# Minibinder replacements against an archaeal N-acetyltransferase domain protein

The target is an N-acetyltransferase domain-containing protein from unclassified Candidatus Bathyarchaeota.

Target sequence: MIQKTAEARRLRPYAPEGLMVLRGPGERYGEGSRWTLADGHGFAEVELMRGSESLRPGTLYVENLEVKREDRGMGHGEALFLRVQGFARNVGALWMQIDSERDAVGFWLRVGFEETGRTFYGGKVSMIKRVPGR

Starting binder: MKLYSDDDLRSLKTSVNPDDGDAKVSEDELKAFLNGDPEALVAAIAAIITNYGKLLERDDLSEEEKQIVLNVIVLKSERLIKMHKKAVKKAEQ

All structures and binding outcomes here are computed, and none is measured.

## Binder helices 4 and 1

The first mutant combines E to L at position 65, V to E at 69 and K to T at 76, all in helix 4. E65 forms a salt bridge with target R12 and touches M20, V69 grazes target M20 and L22, and K76 lies against target F43 and pairs with E45. According to the prediction, the binder becomes far worse at holding the target, and the starting design stays. No reliable pose emerges, but losing salt bridges and putting a charge beside hydrophobic residues could both contribute.

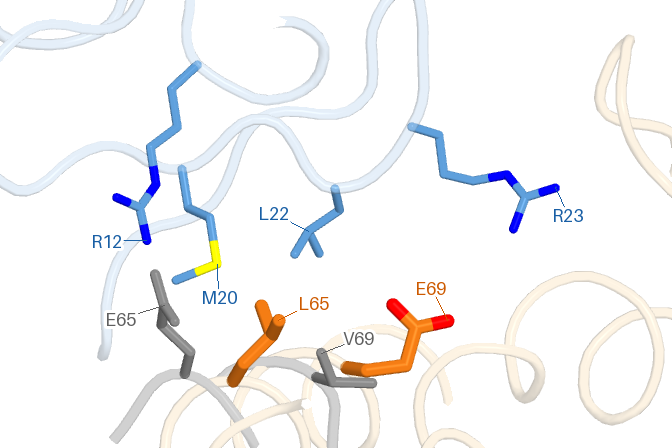
E to L at 65 and V to E at 69 near target R12, M20 and L22, with old side chains gray, new ones orange and target residues blue. Throughout, dashed lines are the polar contacts of just the one model drawn; a bond that most other predictions lack is treated as absent in the text.

T to A at position 14 trims a helix 1 residue resting on target R34. The replacement enhances predicted affinity and is kept. A14 still touches target R34, so the gain may come from alanine's greater preference for helices.

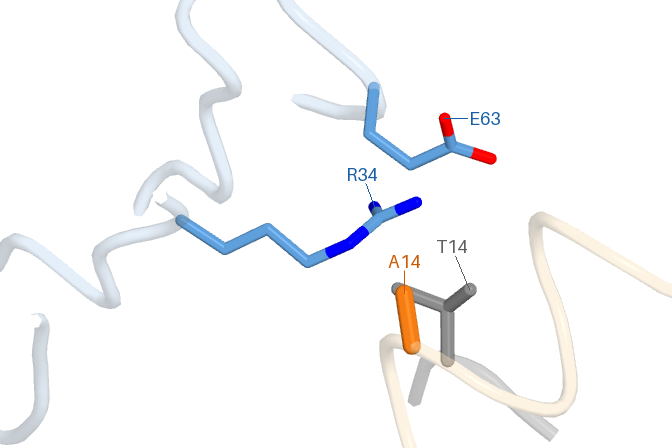
T to A at 14, with target R34 and E63.

E to R at position 78 reverses a helix 4 charge that just reaches target R69. Built into the best design so far, it tightens modelled binding and is carried forward. R78 finds no lasting partner, but binder R10 and D19 gain salt bridges to target E63 and R34, respectively, while binder A14 leaves R34. The benefit is probably indirect.

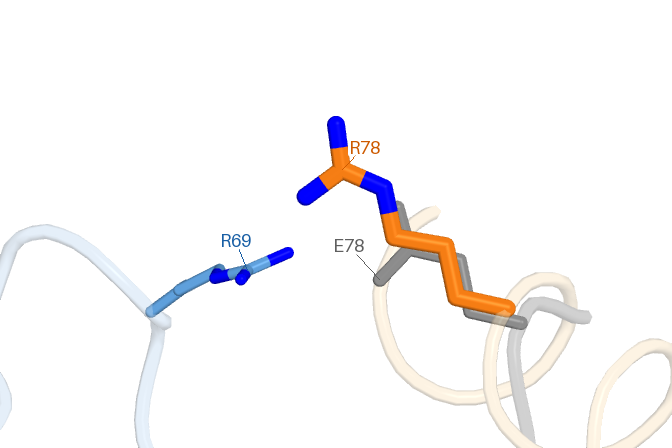
E to R at 78, with target R69.

S to V at position 15 alters a helix 1 residue that grazes target E45. Modelled in the complex, this mutant seems a weaker binder and is dropped. V15 only brushes target N64, and the binder's D20 backbone gains a hydrogen bond to target R23. These contacts do not explain the loss, though branched valine may suit the helix poorly.

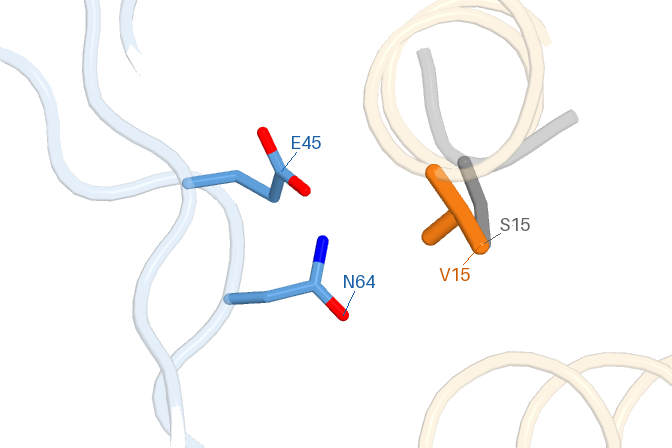
S to V at 15, with target E45 and N64.

The next mutant changes helix 4 with V to T at position 72, L to Y at 75 and K to Q at 76. All three original residues touch target F43; V72 also meets target L22, L75 meets target V67 and K68, and K76 pairs with target E45. The prediction makes this binder much worse at holding the target, so it is set aside. T72 loses target F43, Y75 hydrogen-bonds to the backbone of target H41, and Q76 reduces the salt bridge to a hydrogen bond. Added polarity may suit this hydrophobic patch badly, but no single replacement can be blamed.

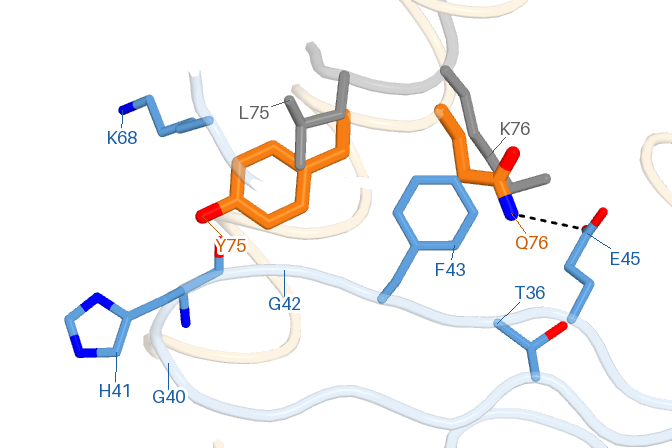
L to Y at 75 and K to Q at 76, with target H41, F43, E45 and K68.

## The binder's N-terminal segment

Y to W at position 4 enlarges a loop residue in marginal contact with target Y121. The replacement is neutral for predicted affinity, and Y4 stays. W4 makes no stable contact and binder S5 loses target Y121, suggesting that the larger ring adds nothing useful.

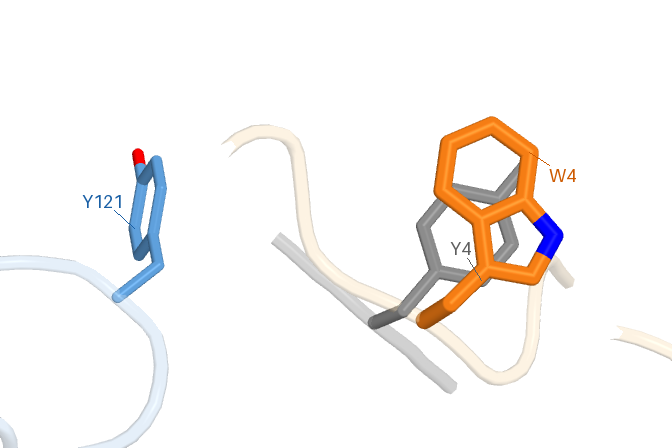
Y to W at 4, with target Y121.

R to K at position 10 shortens a helix 1 side chain that forms salt bridges with target E47 and E63. Introduced into the best design so far, it greatly loosens computed binding and is discarded. K10 holds neither acid, and binder D19 and D20 lose their links to target R34 and G24. Charge alone seems insufficient: arginine's reach and broad guanidinium group probably let it engage both carboxylates.

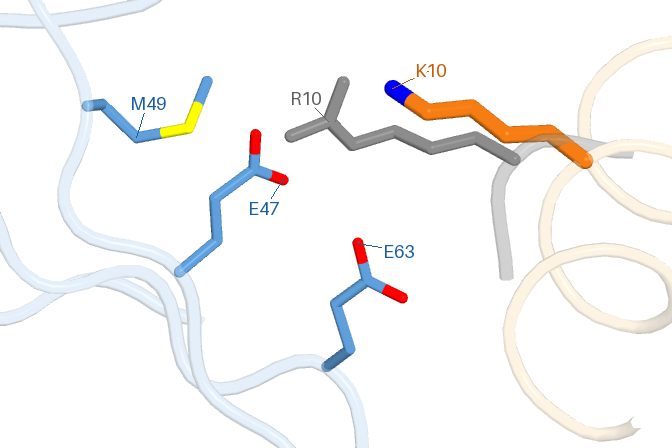
R to K at 10, with target E47, M49 and E63.

## Helix 4 and the loop after helix 1

I to A at position 68 shrinks a helix 4 residue nestled against target M20, A38, D39 and G40. The modelled mutant appears to bind more weakly, so I68 remains. The binder shifts, A68 touches target M20 and L22, and the salt bridges to target E63 and R34 disappear. Isoleucine's bulk may keep the binder in register.

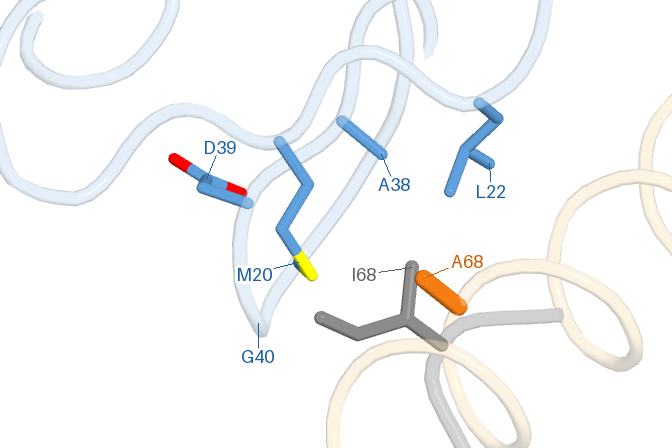
I to A at 68, with target M20, L22, A38, D39 and G40.

R to Q at position 79 neutralizes a helix 4 residue that hydrogen-bonds to target N64 and pairs with E66. According to the prediction, the binder holds the target far less well, and R79 is retained. Q79 hydrogen-bonds to both partners, but the salt bridge is gone, along with distant contacts from binder R10, D19 and D20. A long, positive side chain seems to matter beside this acid.

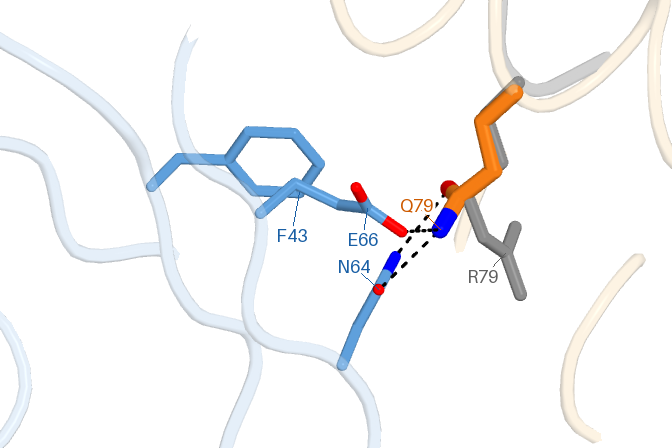
R to Q at 79, with target F43, N64 and E66.

Another mutant joins D to Q at position 19, E to M at 65 and I to N at 68. Loop residue D19 pairs with target R34, E65 touches target M20, and I68 sits between target M20 and the A38 to G40 stretch. Together the replacements sharply reduce predicted affinity and are not kept. Q19 loses its partner, M65 keeps target M20, and N68 touches only target D39. Lost hydrophobic packing at 68 would agree with the alanine result, though it is not isolated here.

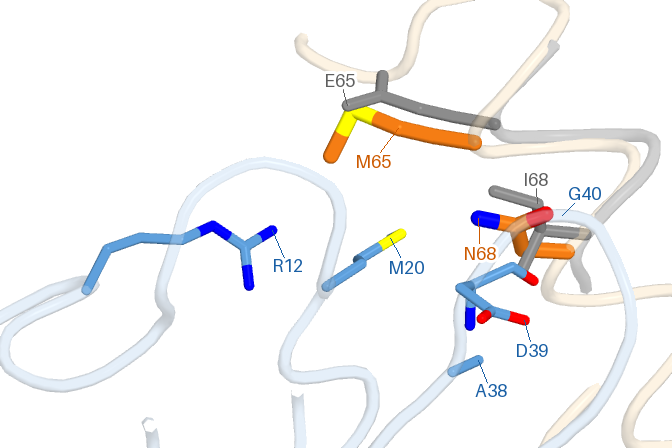
I to N at 68 and E to M at 65, with target M20, A38, D39 and G40.

## Helix 1 and its flanking loops

D to N at position 7 comes with D to W at 20 and L to Y at 55. D7 sits near the like charge of target D99, D20 touches target R23 and hydrogen-bonds to the G24 backbone, and helix 3 residue L55 rests on target L22. Added to the best design so far, the set loosens modelled binding greatly and is dropped. The pose moves, N7 has no stable partner, and W20 keeps only target R23. Y55 gains a hydrogen bond to the target's L22 backbone, but binder R10 loses target E63. The larger rings may push the binder out of place.

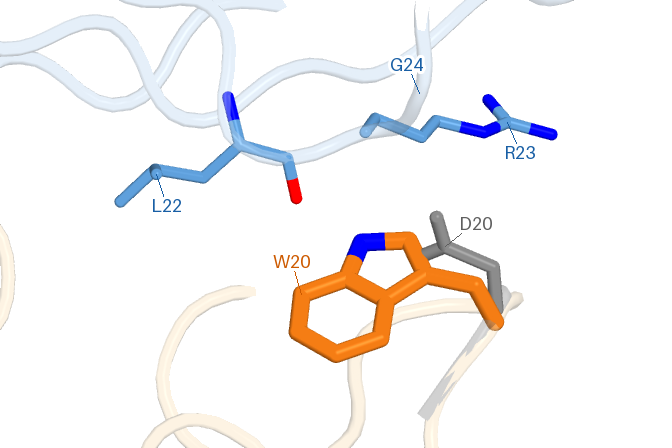
D to W at 20, with target L22, R23 and G24.

K to P at position 2 comes with D to S at 7 and D to A at 19. K2 grazes target Y121, D7 lies near target D99, and D19 pairs with target R34. In the modelled complex this mutant looks a stronger binder, and all three replacements are carried forward. P2 rests on target Y121 and hydrogen-bonds to it through the backbone, S7 hydrogen-bonds to target K124, and A19 leans on target R34. Better packing and less repulsion at 7 may both help, although binder D8 now approaches target E101. The credit cannot be divided.

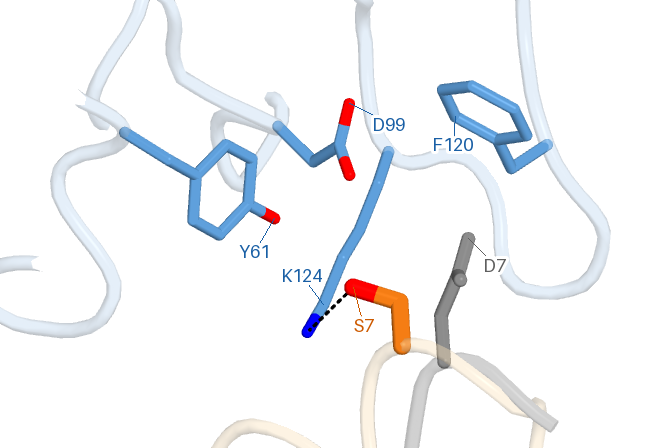
D to S at 7, with target Y61, D99, F120 and K124.

S to R at position 7 replaces the serine hydrogen-bonded to target K124. The binder is predicted to be far worse at holding the target, so S7 stays. R7 forms salt bridges with target E53 and D99 and a hydrogen bond with Y61. Meanwhile binder R10 loses packing against target E63, and binder S11 loses its backbone hydrogen bond to target N64. Fitting arginine here may cost more than its new contacts return.

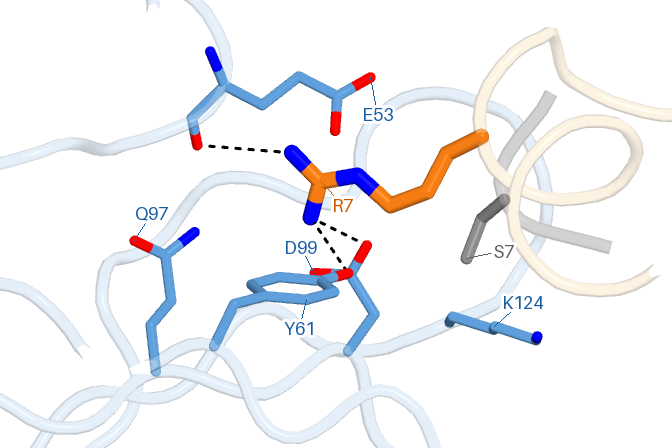
S to R at 7, with target E53, Y61, D99 and K124.

## Helix 3 and the following loop

T to I at position 50 changes a helix 3 residue with no lasting target contact. The replacement reduces computed affinity and is not kept. I50 makes no contact either, yet binder A19 and D20 lose contacts with target R34, R23 and G24, suggesting an indirect disturbance of their loop.

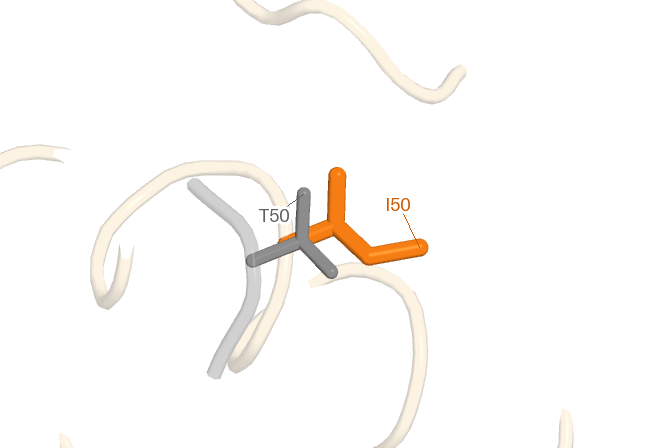
T to I at 50, with no target residue near enough to draw.

R to P at position 58 alters a loop residue without a stable target partner. Placed in the best design so far, it severely loosens predicted binding and is discarded. P58 also lacks a partner, while binder S11 loses its backbone hydrogen bond to target N64, and binder N17 and A19 lose contacts with target R34. Proline may restrict the loop and change how the helices sit.

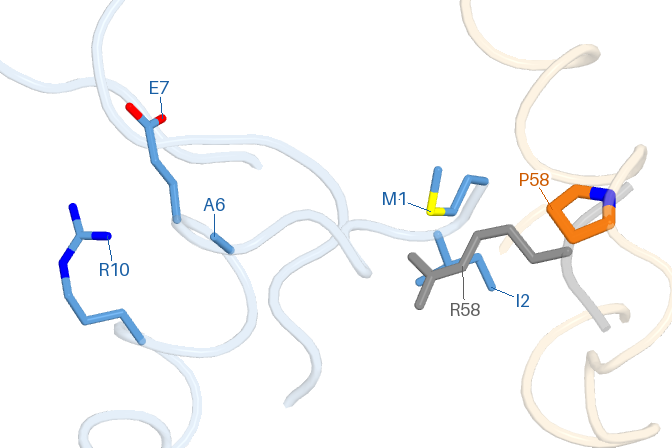
R to P at 58, with target M1, I2, A6, E7 and R10.

L to F at position 41 enlarges a helix 3 residue that does not engage the target. Modelled in the complex, the mutant seems no different as a binder, and L41 stays. F41 also lies off the interface, which may explain the tolerance, although the salt bridges to target E47 and R23 and binder L55's contact with target L22 drop out.

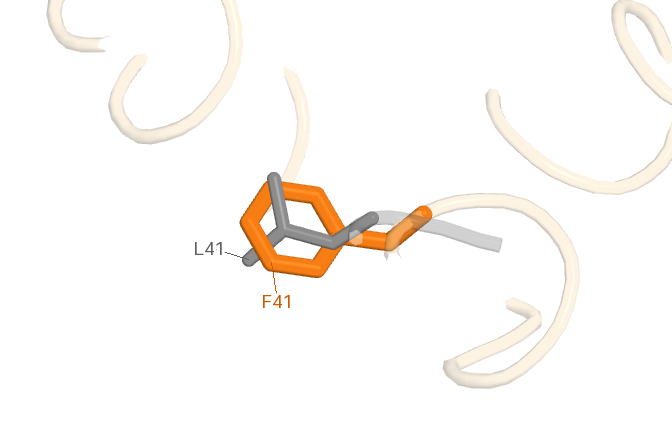
L to F at 41, with no target residue near enough to draw.

## The whole interface

The best design overall carries K to P at position 2, D to S at 7, T to A at 14, D to A at 19 and E to R at 78. Its interface is confidently modelled, and it is predicted to bind far better than the start.

Final binder: MPLYSDSDLRSLKASVNPADGDAKVSEDELKAFLNGDPEALVAAIAAIITNYGKLLERDDLSEEEKQIVLNVIVLKSRRLIKMHKKAVKKAEQ

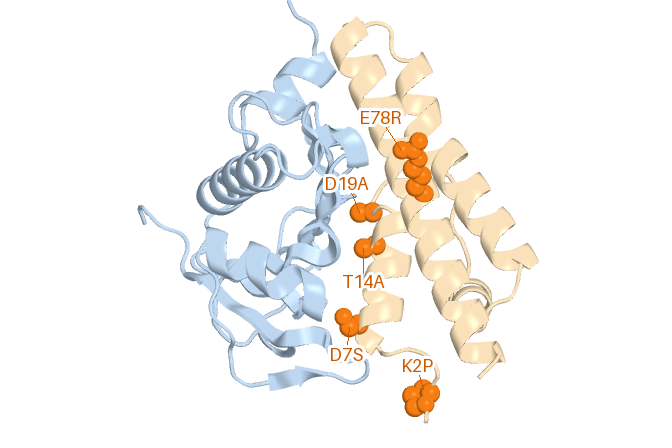
The final complex, with the target pale blue, the binder pale orange and the replaced side chains as orange spheres.

The predictions favor arginine at binder position 10, facing target E47 and E63, and at 79, beside target N64 and E66. They favor a bulky hydrophobic residue at 68 against target M20. Combined replacements also suggest keeping V72, L75 and K76 around target F43 and E45, and D20 against target R23 and G24, with the untested binder Y52 nearby.

Small residues suit the N-terminal segment: alanine at 14 and, as a set, proline at 2, serine at 7 and alanine at 19. The predictions argue against arginine at 7, lysine at 10, valine at 15, alanine at 68 and glutamine at 79. They also disfavor isoleucine at 50 and proline at 58, even though neither position steadily touches the target.